# Reading mutations at a nanobody interface

The target is a tRNA-uridine aminocarboxypropyltransferase from Simiduia, possibly a single domain of it: MRALCPHCRLSATACLCASAVPLRAATELLVLQHPDEVRHPKNTLRLARLCLPEIQVRVGESPQDFADLPQWIGSRRALLCYPDDTSATLEQVAPPELLIFIDATWRKAYKILQLNPWLQALPRCHFDAAPEGDYRLRKTSRAGGLSTLEAIAYGLNCVESADYSALNQLQALWVERMQGFMPEDVRQRYEP

The starting binder is a nanobody (VHH): QVQLVESGGGLVQAGGSLRLSCAASRRTFFNYYYAWFRQAPGKEREFVAKINFSGSDTTYGDSVKGRFTISRDNAEYLVYLQMDSLKPEDTAVYYCAAERIFGGYDDGSGRWYWGQGTQVTVSS

Here is the predicted structure of the unmutated complex.
């Protein structure tokens, strides 16, 4: 068993912690993380937390797993980033105090939403101006078109009119380091 | 939608050089791999070059190896194609293209998003 960095979960030679630029967000962030994502090798929430350690994470699926959250959210103006027929364009609404994301595949995010009435009651948002990822978080697109890290970066950029591209740079470096440890034929799947 | 704007095309003599630029949006620049493709009249679009985030890993089409160099400036959100020792066979519309770094196999990875293209004409 090889030792992994407890923060970025990469080996010592691939560790990204020194490359993570510390960021501070005025907007609070909550991520509901499906249990299957916690150790998923392509999970990006861990990377986002290297730059934004104050992101609140709750692992679970059922109301029992999230029992504290309605009280923890309190009276803050919160938006759930979940595109549907009722969701508002984040670029066009008053900035929220709290953005909520679901770190899960589309089907598992839907199940989390269906199991949790308090979550269903929250106002929802989608992104209008994001290139390609825009339509993946649009009313008609799968929510899984952006990685969780990408969605957080774009959401904060929208709400705060500020540059969070350090998150995206860290993700790009992470993918690059994973490709450097992969067999040549696996790497070729990301090329034309 | 991804916005890619090519520049630097034009008319050049055989044996000459030209440098193409591709400008991408600051918000999304780091979400994509970038590549150059070209299309000569009556031919299919052909891969020219591709570059990773750090610039440490580049791939070239066989017809341009040793003559063309892809590079990137992450601070300015630019990707370049330096074309040296140009030949009349290099005459084509050159396209900047982007493919998602992260979007998974389940979402149709391998889809390229294209710029409008810039004409390169190499005369004898």
């Amino acid at each position: 068993m090889r030792a992994l960095c407890p923060h970025c979960r990469l080996s010592a030679t691939a560790c990204l912690c020194a490359s993570a630029v510390p960021l501070r967000a005025a907007t609070e962030l909550l991520v509901l993380q499906h249990p299957d994502e916690v150790r998923h090798p392509k999970n990006t929430l861990r990377l986002a937390r290297l730059c934004l350690p104050e992101i609140q994470v709750r692992v679970g699926e059922s109301p029992q797993d999230f029992a504290d959250l309605p009280q923890w959210i309190g009276s803050r103006r919160a938006l759930l980033c979940y595109p549907d027929d009722t969701s508002a364009t984040l670029e066009q609404v008053a900035p929220p105090e709290l953005l909520i994301f679901i770190d899960a595949t589309w089907r598992k995010a839907y199940k989390i939403l269906q199991l949790n009435p308090w979550l269903q009651a929250l106002p929802r948002c989608h992104f209008d101006a994001a290139p390609e990822g825009d339509y993946r978080l649009r009313k008609t697109s799968r929510a899984g078109g952006l990685s969780t890290l990408e969605a957080i970066a774009y959401g904060l950029n929208c709400v705060e009119s500020a540059d969070y591209s350090a998150l995206n740079q860290l993700q790009a470096l992470w993918v690059e380091r994973m490709q450097g440890f992969m067999p040549e034929d696996v790497r070729q799947r990301y090329e034309p | 939608q991804v916005q890619l704007v090519e520049s630097g095309g034009g008319l050049v003599q055989a044996g000459g050089s030209l440098r193409l630029s591709c400008a991408a949006s600051r918000r999304t620049f780091f979400n994509y791999y970038y590549a150059w493709f070209r299309q000569a009249p009556g031919k299919e679009r052909e891969f020219v070059a591709k570059i990773n985030f750090s610039g440490s890993d580049t791939t070239y089409g066989d017809s341009v190896k040793g003559r063309f160099t892809i590079s990137r400036d992450n601070a300015e959100y630019l990707v370049y194609l330096q074309m040296d020792s140009l030949k009349p066979e290099d005459t084509a519309v050159y396209y900047c293209a982007a493919e998602r770094i992260f979007g998974g196999y389940d979402d149709g990875s391998g889809r390229w998003y294209w710029g409008q293209g810039t004409q390169v004409t190499v005369s004898s």

The site is largely helical, with flanking loops. It offers acidic side chains (Glu150, Glu176), amides (Asn168, Gln169, Gln171) and nonpolar surface (Ala172, Leu173, Val175). Residues are numbered sequentially along each chain, without an antibody numbering scheme, and every mutation is in the binder. All structures and binding effects here come from computation, not measurement.

## p.Arg111Lys

Arg111 in CDR3 has no steady target contact. With lysine, the variant is predicted to bind worse than the start, which remains the running best. Lysine makes no steady contact either, but the pose shifts. Binder Tyr105 and Tyr113 gain contacts with target Ala104 and Asp134, while binder Phe102 loses target Gln171. The effect is probably indirect.

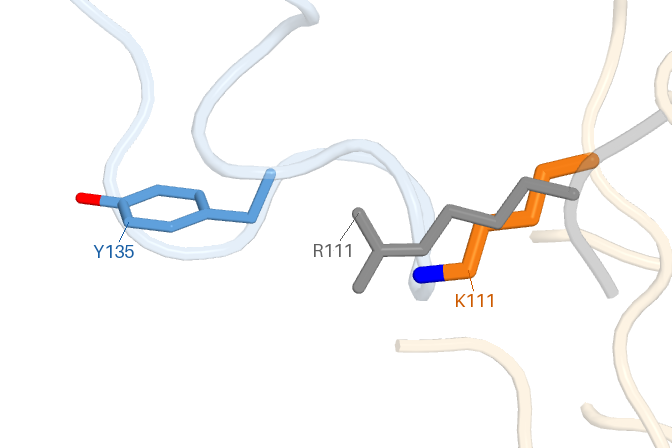
p.Arg111Lys near target Tyr135, with the old side chain gray, the new one orange and target residues blue. Each close-up shows one of several predicted models, with close polar atoms joined by dashes; the text counts only contacts that most of the models share.

## p.Tyr33Arg

Tyr33 in CDR1 hydrogen-bonds to target Gln179. Predicted binding is about the same with arginine, so the start is retained. Arginine only grazes target Val175 and Gln179, suggesting that the hydrogen bond is dispensable.

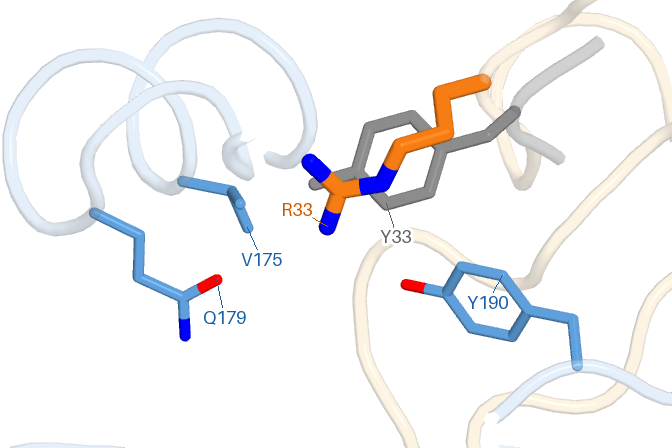
p.Tyr33Arg with target Val175, Gln179 and Tyr190.

## p.Arg100Val

Arg100 in CDR3 forms a salt bridge with target Glu150 and a hydrogen bond to the backbone of target Gly145. The valine variant is predicted to bind far worse and is dropped. It cannot be placed reliably, probably because a short nonpolar side chain supplies neither interaction.

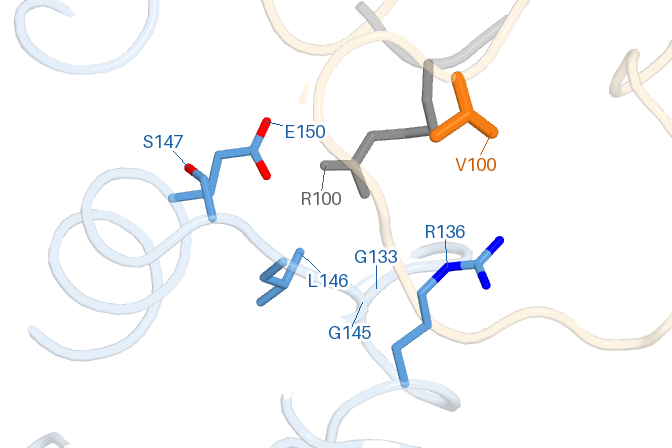
p.Arg100Val, overlaid on the earlier pose, with target Gly145 and Glu150.

## p.Asn52Tyr

Asn52 in CDR2 hydrogen-bonds to target Glu176. Tyrosine is predicted to make binding far worse and is not kept. No dependable pose emerges; the bulky ring may not fit where the compact amide meets the carboxylate.

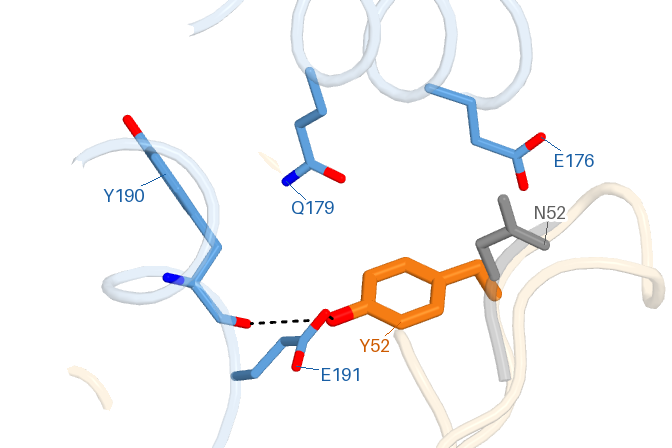
p.Asn52Tyr with target Glu176, Gln179 and Tyr190.

## p.Arg100Asn

Asparagine replaces the arginine that engages target Gly145 and Glu150. This variant is predicted to bind worse, though less drastically than with valine, and is discarded. Its pose is uncertain. Polarity alone seems insufficient without arginine's reach and charge.

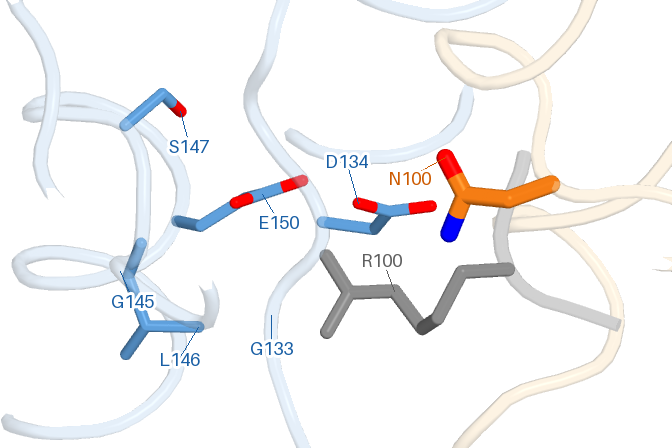
p.Arg100Asn with target Gly145, Ser147 and Glu150.

## p.Phe30Thr

Phe30 in CDR1 rests against target Ser165, Asn168 and Gln169. With threonine, the nanobody is predicted to bind far worse, so phenylalanine stays. The variant has no convincing placement, perhaps because threonine cannot cover the same stretch of helix.

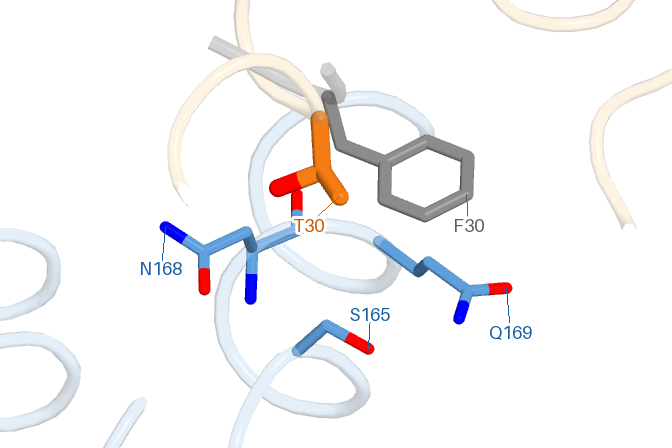
p.Phe30Thr, overlaid on the earlier pose, with target Ser165, Asn168 and Gln169.

## p.Asn31Gln and p.Tyr113Ala

Asn31 in CDR1 hydrogen-bonds to target Asn168, while Tyr113 in CDR3 brushes target Glu132. The double variant is predicted to bind worse and is set aside. Its pose is unresolved. A longer amide could miss its partner, or losing the ring could matter; the effects cannot be separated.

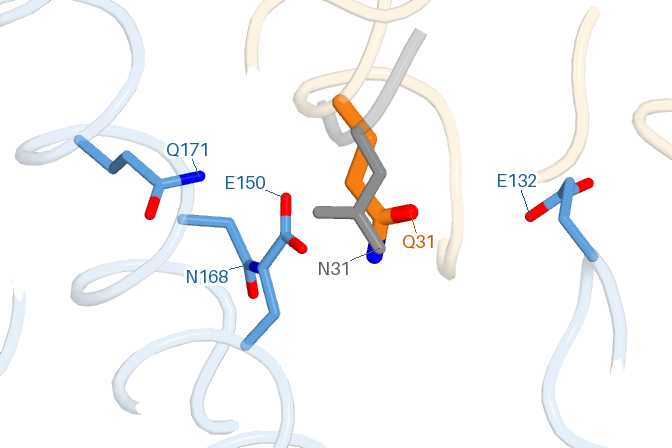
p.Asn31Gln with target Glu150, Asn168 and Gln171.

## p.Ser54Gly

Ser54 in CDR2 hydrogen-bonds to target Glu176 through both backbone and side chain. The glycine variant is predicted to bind far worse, leaving the start in place. No reliable pose is found. Glycine lacks the hydroxyl and may also loosen the loop.

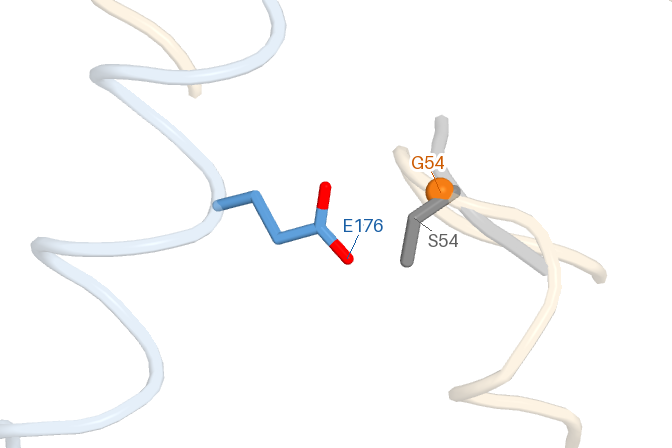
p.Ser54Gly, overlaid on the earlier pose, with target Glu176.

## p.Arg27Tyr

Arg27 in CDR1 hydrogen-bonds to target Tyr154 and Asn157 and also lies against the latter. The tyrosine variant is predicted to bind better and becomes the running best. It keeps the packing on Asn157 without either hydrogen bond. A rigid ring may settle there more readily than a flexible charged chain, although the contacts alone do not explain the gain.

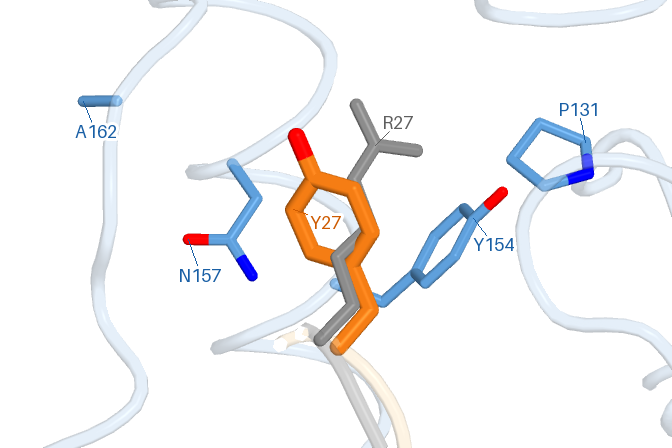
p.Arg27Tyr with target Pro131, Tyr154 and Asn157.

## p.Tyr32Gly and p.Phe53Leu

Tyr32 in CDR1 has no steady target contact, whereas Phe53 in CDR2 covers target Gln169, Ala172 and Leu173. Together, the mutations are predicted to bind far worse than the running best, and neither is kept. The pose becomes uncertain. Leucine may cover too little surface, or glycine may destabilize CDR1; neither can be singled out.

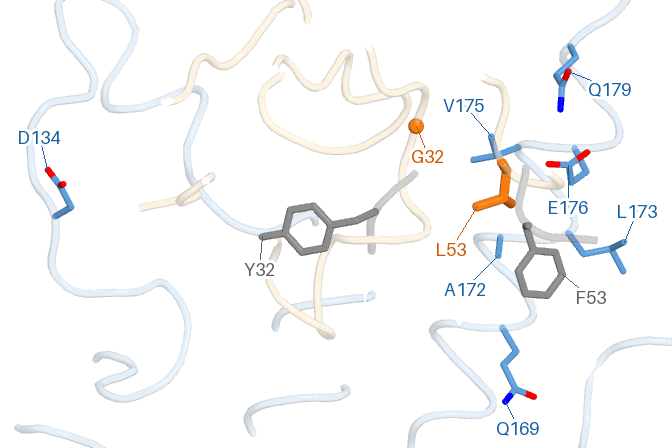
p.Phe53Leu and p.Tyr32Gly with target residues including Gln169, Ala172 and Leu173.

## p.Phe53Tyr

This mutation adds a hydroxyl to the ring lying on target Gln169, Ala172 and Leu173. The variant is predicted to bind better and takes over as the running best, carrying Tyr27 with it. Tyr53 preserves the packing, hydrogen-bonds to Gln169 and adds a backbone hydrogen bond to target Glu176. The pose also shifts, bringing binder Phe37 and Trp112 against target Tyr190, and binder Trp114 against target Pro192. Tyrosine plausibly suits a nonpolar patch with a polar rim, though the shift may contribute too.

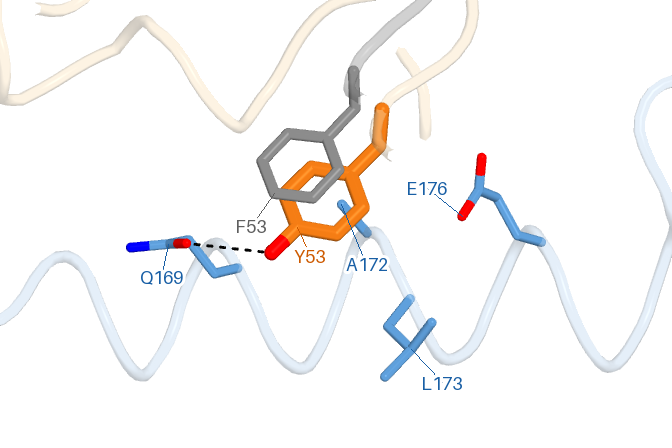
p.Phe53Tyr with target Gln169, Ala172, Leu173 and Glu176.

## p.Ser54Met

Methionine replaces the serine that hydrogen-bonds to target Glu176. It is predicted to make binding far worse, so serine stays. As with glycine, no trustworthy pose results. Both a smaller and a larger residue fare poorly, pointing to the missing hydroxyl as a likely common cause.

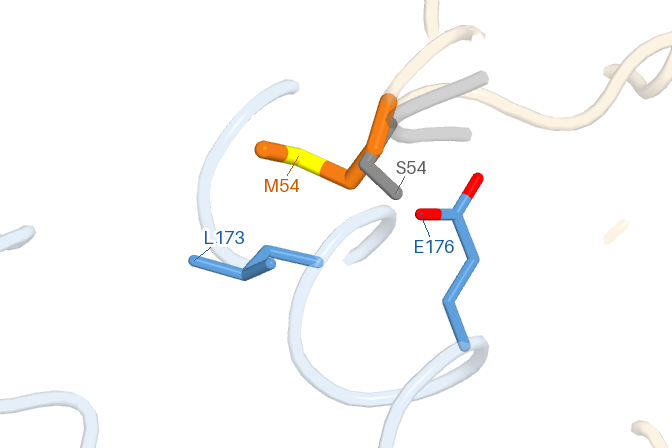
p.Ser54Met with target Leu173 and Glu176.

## p.Tyr105Leu

In the running best, Tyr105 in CDR3 only skims target Lys42 and Gln179. Leucine is predicted to bind about as well and is not adopted. It has no steady target contact, and binder Trp114 loses target Pro192. Neither contact appears to matter much here.

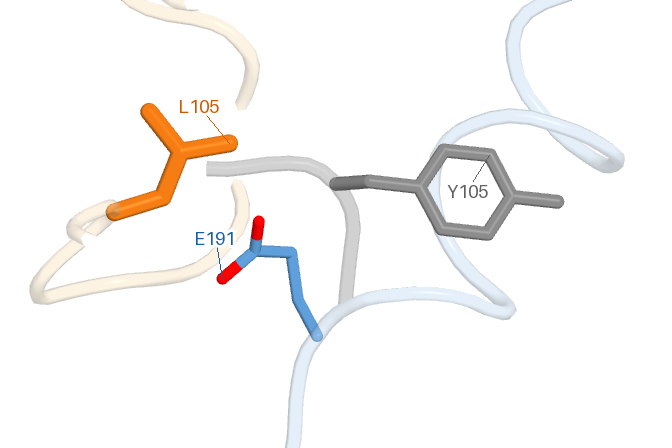
p.Tyr105Leu near target Glu191, with the old binder overlaid on the new pose.

## p.Tyr33Arg and p.Phe102Leu

Tyr33 now rests on target Phe181, while Phe102 in CDR3 contacts target Lys42, Thr44, Ser147, Gln171 and Trp174. The pair is predicted to bind better, and both mutations join the running best. Arg33 lies against target Tyr190, and Leu102 retains only Gln171. Binder Arg26 and Glu99 gain packing on target Asp163 and Tyr190, respectively, while binder Trp114 loses target Pro192.

Arginine can stack on an aromatic ring, and leucine might let CDR3 settle differently. The earlier neutral result for p.Tyr33Arg came in another background, so neither mutation can take the credit alone.

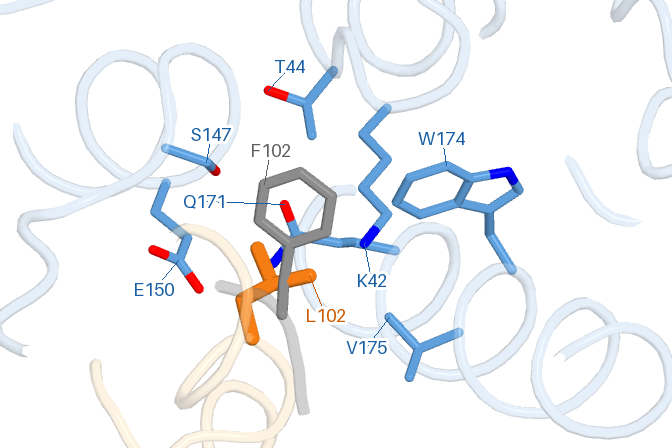
p.Phe102Leu with target residues including Lys42, Gln171 and Trp174.

## p.Gly108Arg

Gly108 in CDR3 makes glancing contact with target Arg189. Predicted binding is essentially unchanged with arginine, and the running best stands. The new side chain finds no steady partner, the pose shifts, and binder Glu99 loses target Tyr190. The added charge seems to offer little.

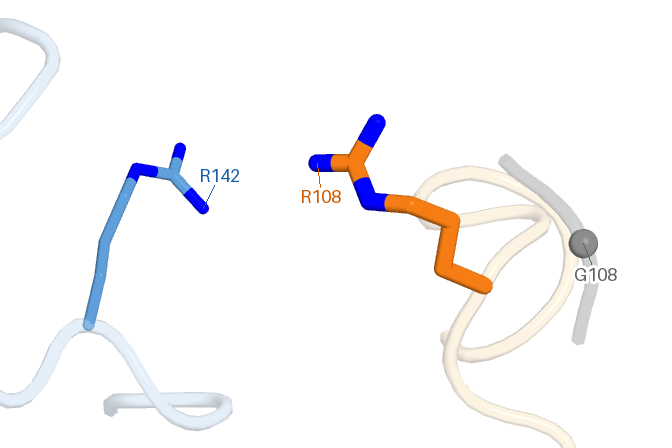
p.Gly108Arg near target Arg142, with the old binder overlaid on the new pose.

## The resulting design

The best design overall carries p.Arg27Tyr, p.Tyr33Arg, p.Phe53Tyr and p.Phe102Leu. It is predicted to bind far better than the start, with a confidently modelled interface.

Its sequence is: QVQLVESGGGLVQAGGSLRLSCAASRYTFFNYRYAWFRQAPGKEREFVAKINYSGSDTTYGDSVKGRFTISRDNAEYLVYLQMDSLKPEDTAVYYCAAERILGGYDDGSGRWYWGQGTQVTVSS

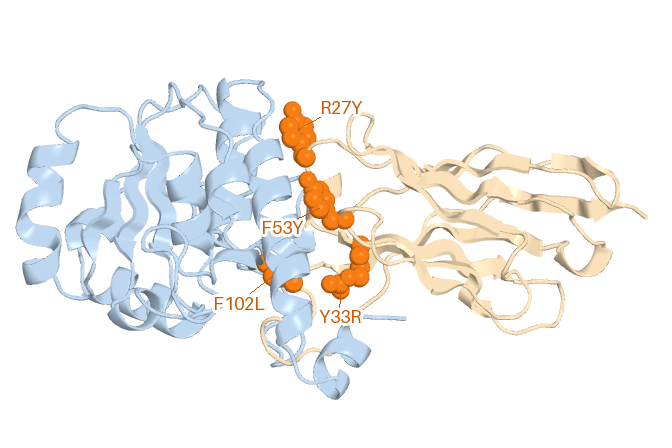
The final complex, with the target pale blue, the binder pale orange and mutated side chains as orange spheres.

## What this target wants from a binder

The predictions favor a long, positive side chain at binder position 100, where arginine reaches target Glu150 and Gly145. They also favor compact hydrogen-bond donors, Asn52 and Ser54, around target Glu176. Along the target helix spanning Ser165 to Leu173, binder rings do well: phenylalanine at 30, and tyrosine at 53, which also bonds to target Gln169.

Tyrosine at binder position 27 is preferred to arginine against target Asn157. Binder Arg33 and Leu102, facing target Tyr190 and Gln171, are supported as a pair. Positions 105 and 108 tolerate the replacements tried, without predicted benefit.

The predictions argue against shortening or neutralizing binder Arg100, shrinking Phe30, enlarging Asn52 or removing the Ser54 hydroxyl. Even a conservative change without direct target contact, as at Arg111, can shift the pose and weaken predicted binding.